The target is Immunity protein 50 from Flavobacteriales, or possibly one domain of it, and the starting design is a 68-residue helical minibinder. All structures and binding effects described here come from computation, and none has been measured.

Target sequence: MYIELIREKIAEKLNNSVDFWSHCLTDTNPGNYGINEWEVNAIKQNIQVDIPNRNFTFKKVKFNFDIRLDSSGKDGFNKSFSVLVDGEGEFDFLENEIINLKQLKLTTNLDLYS

Starting design: SLEEELEEAGNEVRKVAREGLEYLRKVKEETGDEEEYKAAQEIVLDNLAAAIARYMKIKSQVLAEKEQ

Predicted structure:
């Protein structure tokens, strides 16, 4: 499997890792806020791979989320944010060149732009 | 420990949200100024977004440890 194809498949899989992203956003104790929606936009240029060790890193992946903060009554308000996230993980090859990701974690770069 | 860091980050998100709502309530009651209220909303939401982003980083590291 060519390295560029591996990077592209990792980016696609990262974008579709709904359980990972949603679990990163959950709070074990509900607060006065909510996340209305979120979206991840990784591309192969964000991905570096270490094929012998089955490791990868990602840098500057755009993560968008919409925070709702409710006051008493109906006067809720929200705002959308974009952050660039860095992280790392491991990958495995499954049947038919399908890639699985595991050990995903975020590392740095919490610059917020709205 | 990482679990302690996660608990602190979660507590900070809840604190920022609670204090932010209290601040907004006071601004609304004391001024009645729509423009000042909107400015206060932006400040509160920016602070909350920063706290949430920090929580996400720590939570991801906890989740990765649990996969081992």
């Amino acid at each position: 499997m060519y390295i560029e194809l591996i990077r592209e498949k990792i980016a696609e899989k990262l974008n579709n890792s709904v359980d990972f992203w949603s679990h990163c956003l959950t709070d074990t104790n509900p607060g006065n806020y909510g996340i209305n929606e979120w979206e991840v936009n990784a591309i192969k240029q964000n991905i570096q791979v270490d094929i012998p060790n089955r490791n990868f890193t990602f840098k500057k992946v755009k993560f968008n989320f919409d925070i709702r903060l409710d006051s008493s009554g109906k006067d809720g308000f929200n705002k959308s944010f974009s952050v660039l996230v860095d992280g790392e993980g491991e990958f495995d090859f499954l049947e038919n060149e399908i890639i699985n990701l595991k050990q995903l974690k975020l590392t740095t770069n919490l610059d917020l732009y709205s | 420990s990482l679990e302690e860091e996660l608990e602190e980050a979660g507590n900070e998100v809840r604190k920022v949200a609670r204090e932010g709502l209290e601040y907004l309530r006071k601004v609304k009651e004391e001024t009645g100024d729509e423009e000042e209220y909107k400015a206060a909303q932006e400040i509160v939401l920016d602070n909350l977004a920063a706290a949430i982003a920090r929580y996400m980083k720590i939570k991801s590291q906890v989740l990765a440890e649990k996969e081992q």

The binder's second helix makes most of the contact. Its early part, around Gln41 to Leu45, meets the target's strand residues Phe77 and Lys79. Its middle, from Leu48 to Met56, covers a largely hydrophobic surface that includes the target's Tyr33, Ile35, Phe63, Phe65, Ile67 and Phe81. Its far end lies between the target's helix around Phe20 to Cys24 and the loop from Gln103 to Thr107. The binder's first helix adds contacts along one side, through Val13, Leu21, Leu24 and Lys28.

## Trial 1: Gln41Met

Gln41, early in the binder's second helix, rests against the target's Phe77. Gln41Met in the binder is expected to lower affinity for the target sharply. The model no longer places the binder with confidence, so there are no new contacts to read. Methionine would normally suit an aromatic neighbor, and the contacts do not explain the loss.

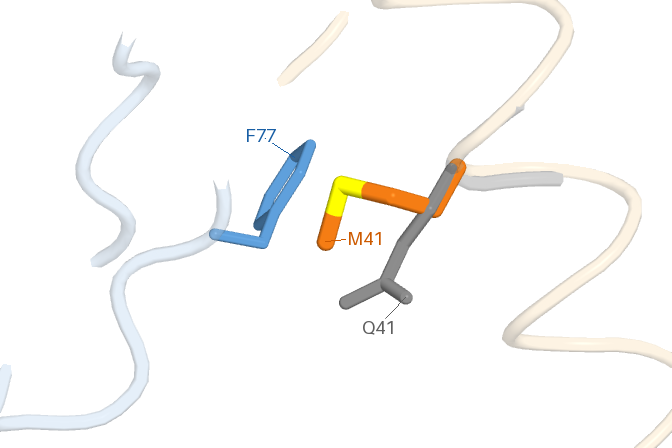
Gln41Met laid onto the earlier pose beside the target's Phe77, with the old side chain in gray, the new one in orange and the target in blue. These views use one predicted model apiece and draw its polar contacts as dashes; only those that persist from model to model count as bonds in the text.

## Trial 2: Ser60Ile/Glu67Met

Binder Ser60 sits against the target's Phe20, Lys105 and Leu106 and hydrogen bonds to the Leu106 backbone. Glu67, at the end of the same helix, hydrogen bonds to the backbone and side chain of the target's Gln103. Scored against the target, variant Ser60Ile/Glu67Met shows a large predicted loss in affinity. No reliable pose emerges. Neither new side chain can reproduce the old hydrogen bonds, and isoleucine may crowd the site, but the two effects cannot be separated.

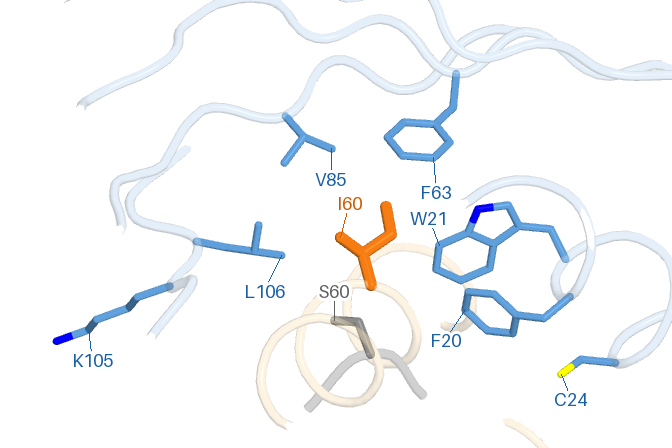
Ser60Ile among the target's Phe20, Trp21, Cys24, Lys105 and Leu106.

## Trial 3: Leu63Phe/Glu67Asn

Binder Leu63 leans on His23 in the target's helix, and Glu67 holds the target's Gln103. Leu63Phe/Glu67Asn is expected to weaken binding greatly. The binder's position becomes uncertain. Asparagine is polar but may be too short to reach Gln103, and the phenyl ring may fit poorly beside His23. Either mutation could be responsible.

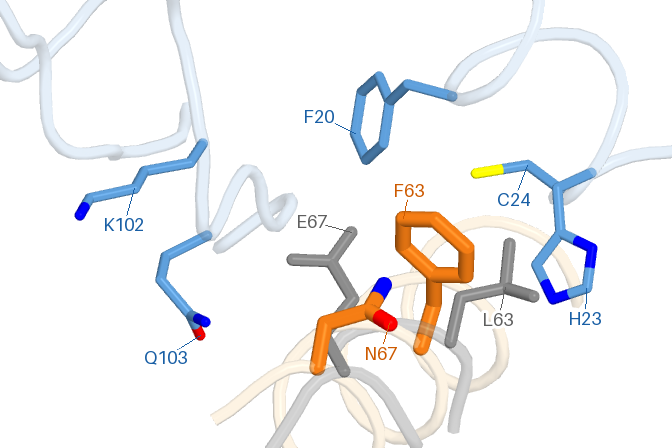
Leu63Phe and Glu67Asn near the target's Phe20, His23, Cys24 and Gln103.

## Trial 4: Arg14Tyr

Arg14, on the binder's first helix, only grazes the target's Asp27. There is reason to expect that Arg14Tyr makes binding to the target much weaker. The model cannot settle on a complex. So light a contact does not account for this, though a rigid ring might be awkward beside the target's loop.

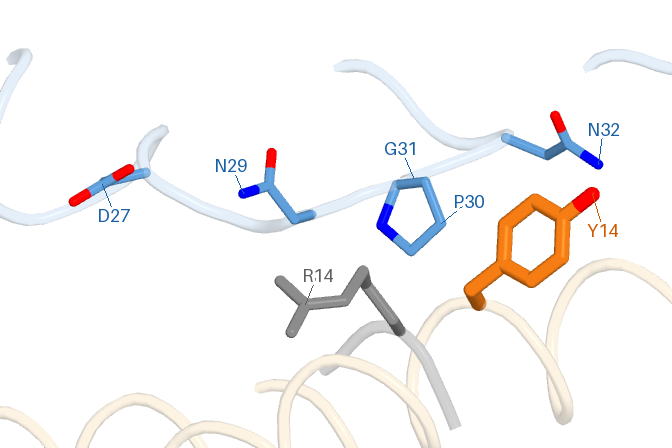
Arg14Tyr beside the target's Asp27, Asn29, Pro30, Gly31 and Asn32.

## Trial 5: Arg54Trp/Ser60Thr

Binder Arg54 makes only a glancing contact with the target's Leu110, while Ser60 is tucked against the target's Phe20 and Leu106. Arg54Trp/Ser60Thr, when placed in the best design so far, shifts predicted binding very unfavorably. There is no dependable pose to inspect. Threonine keeps a hydroxyl, so if position 60 is the cause, even an extra methyl group may be too much. The bulky tryptophan could equally be at fault.

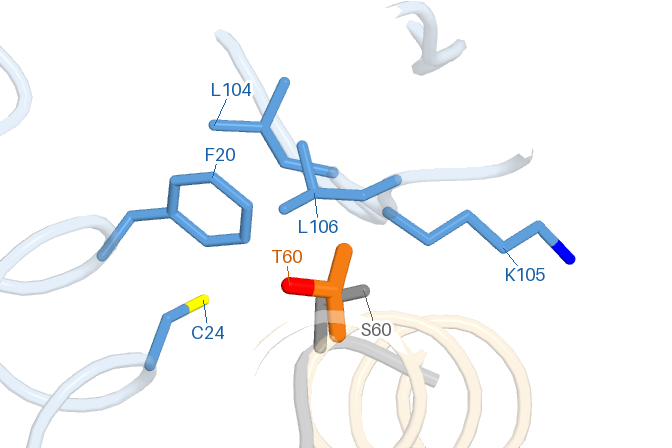
Ser60Thr laid onto the earlier pose, near the target's Phe20, Cys24, Lys105 and Leu106.

## Trial 6: Tyr55Trp/Ser60Leu

Binder Tyr55 lies against the target's Asp27, and Ser60 bonds to the target's Leu106 backbone. Tyr55Trp/Ser60Leu is expected to lower affinity for the target by a wide margin. The complex is again poorly defined. Isoleucine, threonine and leucine at position 60 have all accompanied large predicted losses, which suggests a tight site. Each came with a second mutation, however, so the case remains indirect.

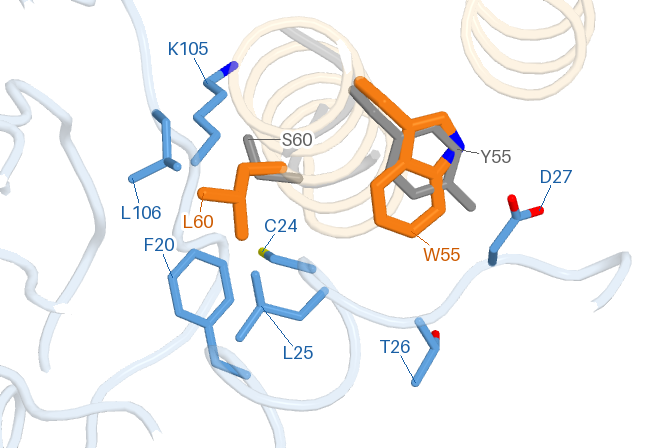
Tyr55Trp and Ser60Leu laid onto the earlier pose, near the target's Phe20, Cys24, Asp27 and Leu106.

## Trial 7: Leu24Ile/Ala64Lys

Leu24, on the binder's first helix, touches the target's Phe77. Binder Ala64 nestles against the target's Gln103 and Lys105, with its backbone hydrogen bonded to Gln103. For variant Leu24Ile/Ala64Lys, the prediction is a loss in affinity.

Ile24 still reaches Phe77, but Lys64 finds no lasting partner and the binder moves. Its Val13 and Arg14 pick up the target's Pro30, while its Leu45 and Ala49 lose their packing on the target's Leu69 and Phe65. A long, positive side chain may fit badly next to Lys105, although Ile24 could also contribute.

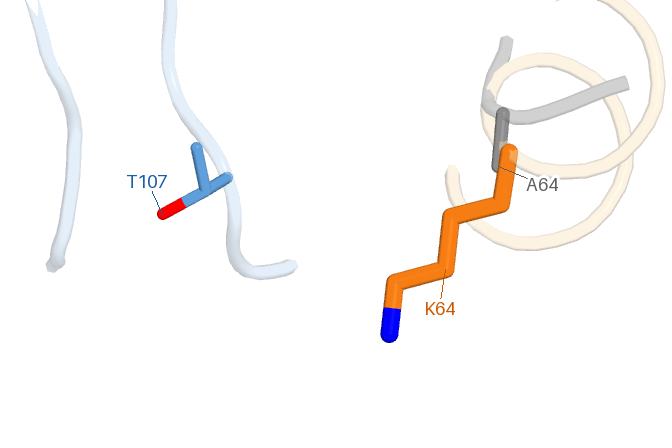
Ala64Lys near the target's Thr107, with the old binder laid onto the new pose.

## Trial 8: Glu42Gln

Binder Glu42 lies along the target's Lys79 and forms a salt bridge with it. Glu42Gln is expected to weaken binding severely. The model loses confidence in the pose. Glutamine keeps nearly the same shape but has no charge, so the starting design probably depends on this attraction. With so many different mutations unsettling it, the starting pose may also be only marginally stable.

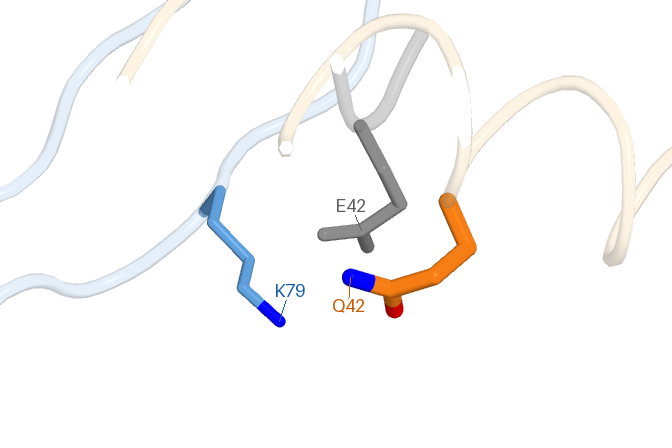
Glu42Gln beside the target's Lys79.

## Trial 9: Gly10Asn/Ala53Leu

Gly10, on the binder's first helix, has no persistent contact with the target. Ala53, midway along the second helix, just brushes the target's Leu110. There is reason to expect that Gly10Asn/Ala53Leu makes binding to the target stronger.

Asn10 hydrogen bonds to the backbone of the target's Asp27, and Leu53 reaches the target's Phe63, Phe65 and Val83. The salt bridge from binder Lys28 to target Asp75 disappears. Leucine plausibly fills a hydrophobic hollow that alanine left empty, but the gain belongs to the pair, since neither is tried alone. Both mutations are carried forward in the best design so far.

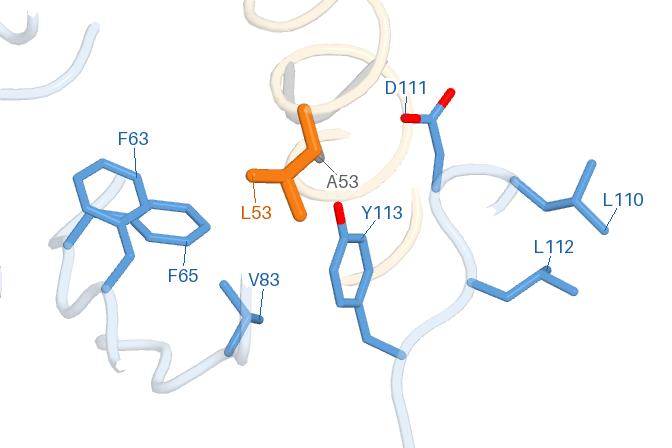
Ala53Leu among the target's Phe63, Phe65, Val83, Leu110 and Leu112.

## Trial 10: Val13Leu/Leu21Met

On the binder's first helix, Val13 touches the target's Tyr33, and Leu21 touches its Leu69 and Ser71. Added to the best design so far, Val13Leu/Leu21Met leaves predicted binding about where it was. Leu13 now meets the target's Thr28 and Met21 its Asn32. Binder Met56 gains the target's Trp21, while Leu48 loses the target's Ile67. These exchanges seem to balance, and the mutations are not kept.

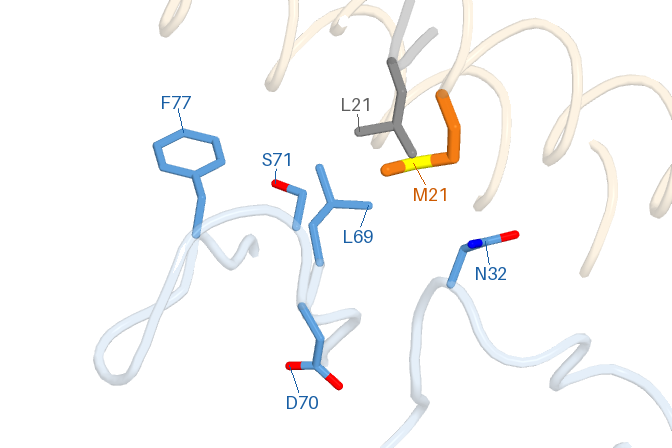
Leu21Met near the target's Asn32, Leu69, Asp70, Ser71 and Phe77.

## Trial 11: Asp46Phe

Asp46, on the binder's second helix, forms a salt bridge with the target's Lys79. Asp46Phe is expected to leave affinity for the target essentially intact. The ring settles against the target's Leu112, and binder Lys59 gains a hydrogen bond to the target's His23 backbone. Hydrophobic contact may make up for the lost charge pair, which would make this a position that accepts either chemistry. Asp46 stays.

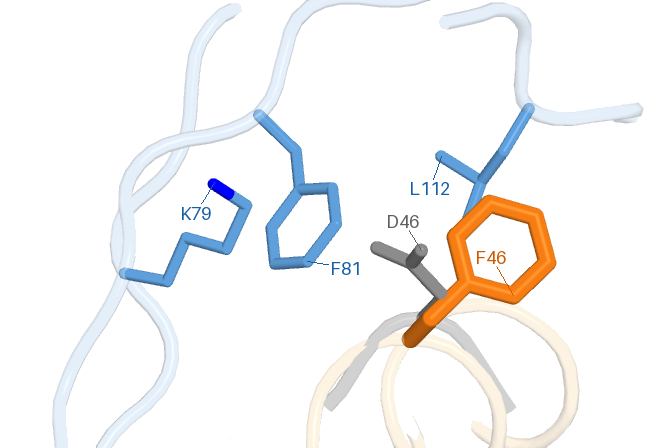
Asp46Phe near the target's Lys79, Phe81 and Leu112.

## Trial 12: Ala17Leu/Met56Tyr

Binder Ala17 sits against the target's Tyr33, and Met56 fits among the target's Cys24, Leu25, Phe63 and Leu106. Variant Ala17Leu/Met56Tyr, scored against the target, gives a large predicted loss in affinity. No trustworthy pose remains. Both mutations add bulk where the surfaces already meet, so crowding is a likely cause, whether from the stiff tyrosine, the leucine or both.

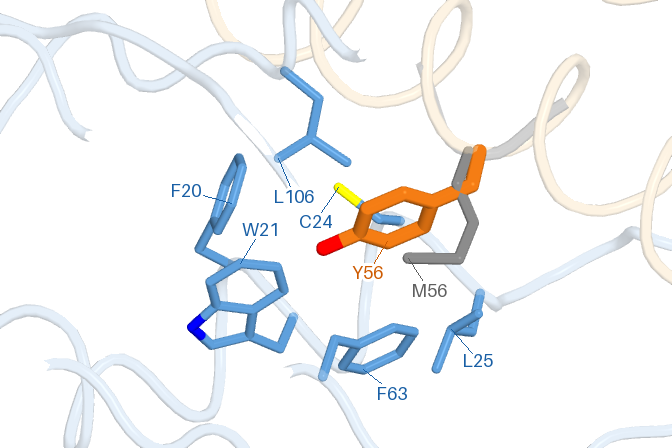
Met56Tyr laid onto the earlier pose, among the target's Trp21, Cys24, Leu25, Phe63 and Leu106.

## Trial 13: Leu45Ala

Leu45, on the binder's second helix, lies across the target's Phe77, Asn78 and Lys79. Leu45Ala is expected to improve binding.

Ala45 contacts the target's Ile67 and Lys79, and its neighbors find new partners on the target: Glu42 meets Phe77, Val44 meets Leu69, and Ala49 meets Ile67. Binder Val13, Leu24 and Leu48 give up the target's Tyr33, Phe77 and Ile67, respectively. The leucine may have been propping the helix away from the target's strands, so that a smaller side chain lets it sit closer. Ala45 is carried forward with Asn10 and Leu53.

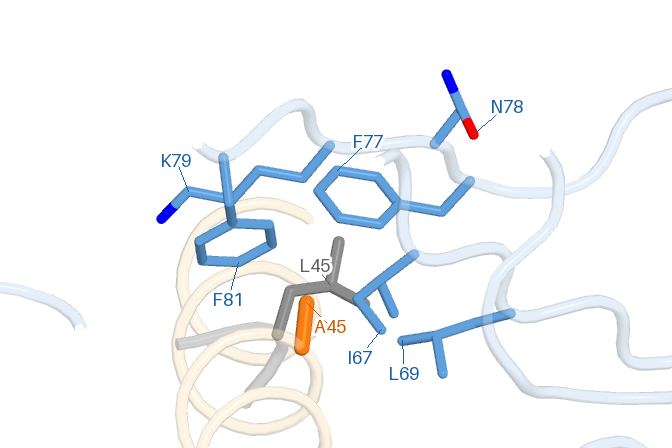
Leu45Ala near the target's Ile67, Leu69, Phe77, Lys79 and Phe81.

## Trial 14: Leu21Met

Binder Leu21 now only skims the target's Asn32 and Tyr33. There is reason to expect that Leu21Met makes binding neither stronger nor weaker. Met21 makes no consistent contact with the target. As in trial 10, this peripheral position seems to accept either hydrophobic side chain, and leucine is retained.

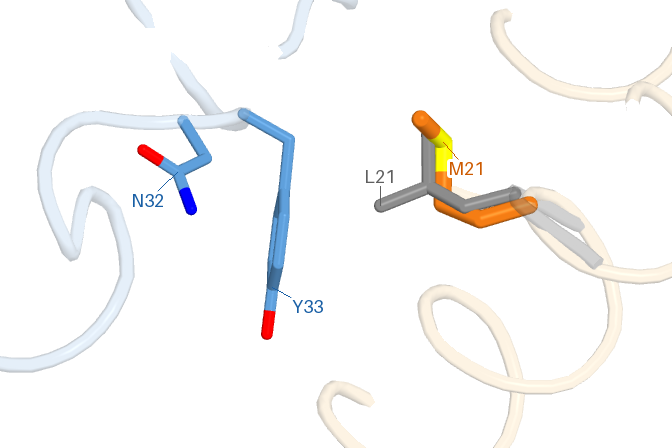
Leu21Met near the target's Asn32 and Tyr33.

## Trial 15: Lys38Leu

Lys38, near the start of the binder's second helix, has a faint contact with the target's Phe77. Placed in the best design so far, Lys38Leu shifts predicted binding unfavorably, and it is dropped.

Leu38 does not engage the target. Binder Ala45 and Ala49 lose the target's Ile67 and Glu42 loses Phe77, while Val13 and Leu24 regain their earlier partners. This looks like a partial reversal of the seating reached in trial 13, though the contacts do not show why leucine causes it.

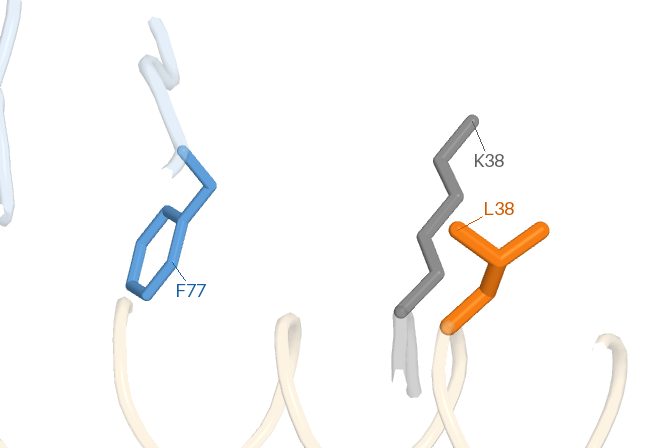
Lys38Leu near the target's Phe77.

## Trial 16: Arg14Leu/Ala49Leu

Binder Arg14 now brushes the target's Tyr33, and Ala49 is surrounded by the target's Phe65, Ile67, Phe81 and Leu112. Arg14Leu/Ala49Leu is expected to lower affinity for the target.

Leu14 holds no steady contact. Leu49 keeps Phe65 and Phe81 and reaches Val83, but loses Ile67 and Leu112. Binder Glu42, Val44 and Ala45 also lose contacts gained in trial 13, while the first helix picks up others. The larger side chain at 49 may lift the second helix off the strands, although a part for Leu14 cannot be excluded.

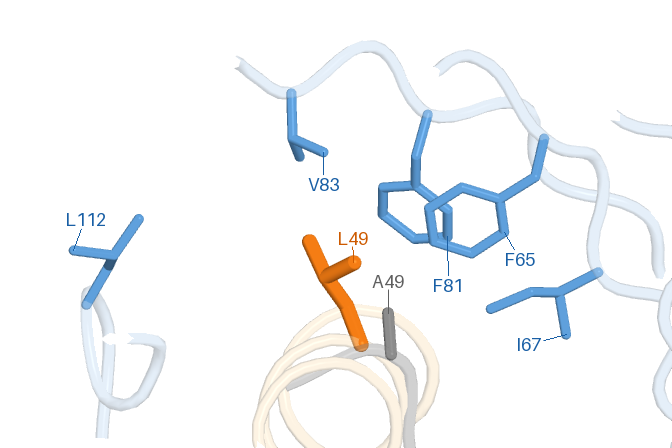
Ala49Leu among the target's Phe65, Ile67, Phe81, Val83 and Leu112.

## Trial 17: Lys38Arg

Binder Lys38 lies at the fringe of the interface, just in reach of the target's Phe77. For variant Lys38Arg, the model gives no appreciable change in affinity. Arg38 forms no stable contact, and the remaining interface holds. Taken with Lys38Leu, this suggests that a long, charged side chain suits the position for reasons other than direct packing. Lysine stays.

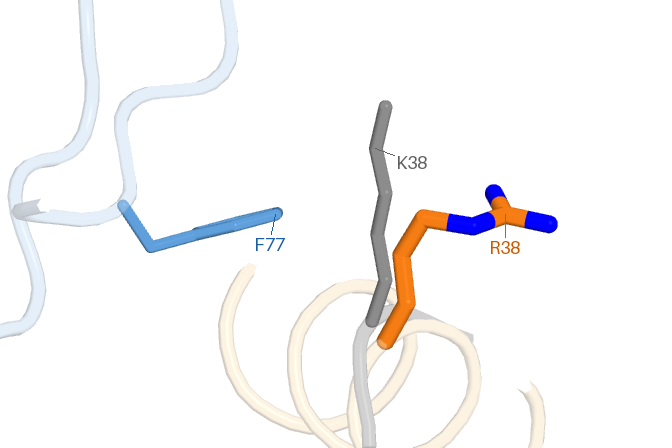
Lys38Arg near the target's Phe77.

## Trial 18: Arg14Glu

Binder Arg14 makes marginal contact with the target's Tyr33. Arg14Glu is expected to leave binding much as it is. Glu14 touches Tyr33 just as lightly, and binder Leu63 loses the target's Cys24. Since the charge can be reversed, it probably matters little in this design. The loss with tyrosine in trial 4 may instead reflect ring shape or a more fragile starting pose. Arginine is retained.

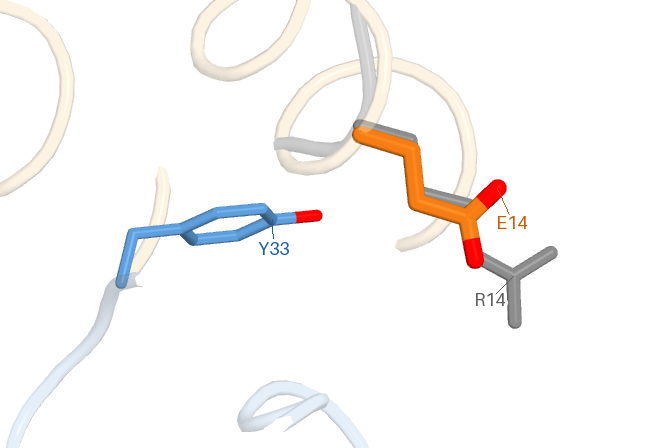
Arg14Glu near the target's Tyr33.

## The final design

The best design overall is Gly10Asn/Leu45Ala/Ala53Leu, from trial 13. It is predicted to bind far better than the starting design, and its interface is modelled with confidence.

Final sequence: SLEEELEEANNEVRKVAREGLEYLRKVKEETGDEEEYKAAQEIVADNLAAAILRYMKIKSQVLAEKEQ

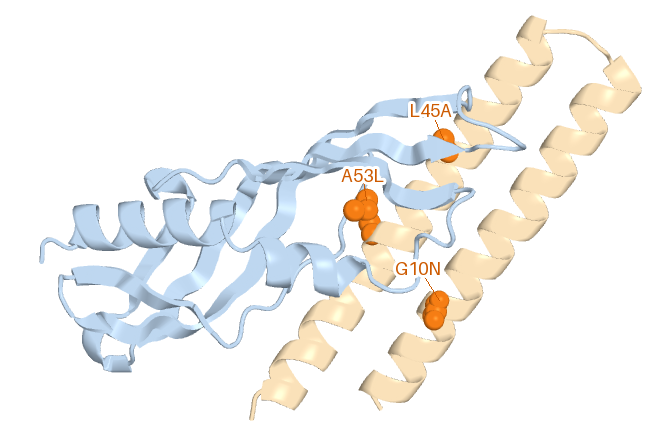
The final complex, with the target in pale blue, the binder in pale orange and the side chains that differ from the start as orange spheres.

## What this target wants

The predictions favor a helix lying close against the target's hydrophobic strands, with side chains sized to the surface. Alanine suits binder positions 45 and 49, over the target's Ile67 and its neighbors, and the evidence is most direct at 45. Leucine at 53 reaches the hollow by the target's Phe63, Phe65 and Val83, though its predicted benefit is shared with Asn10. Binder Leu48, Ile52, Tyr55 and Met56 extend the packing toward the target's Tyr33, Ile35 and Leu25.

At the far end, the predictions favor keeping the small Ser60 and Ala64 and the polar Glu67, which hydrogen bond to the target's Leu106 and Gln103. At the near end they favor Gln41, Glu42 and a lysine or arginine at 38. The Glu42 salt bridge appears important in the starting design, but in the final one Glu42 rests on the target's Phe77 and Asp46 pairs with Lys79.

Binder positions 21 and 46 tolerate the replacements tried, and 14 tolerates glutamate. The predictions argue against leucine at 38 or 45 and, in the starting design, against methionine at 41, glutamine at 42 and tyrosine at 14. They also caution against extra bulk at 17, 49, 56, 60 and 64, though that evidence comes only from paired mutations.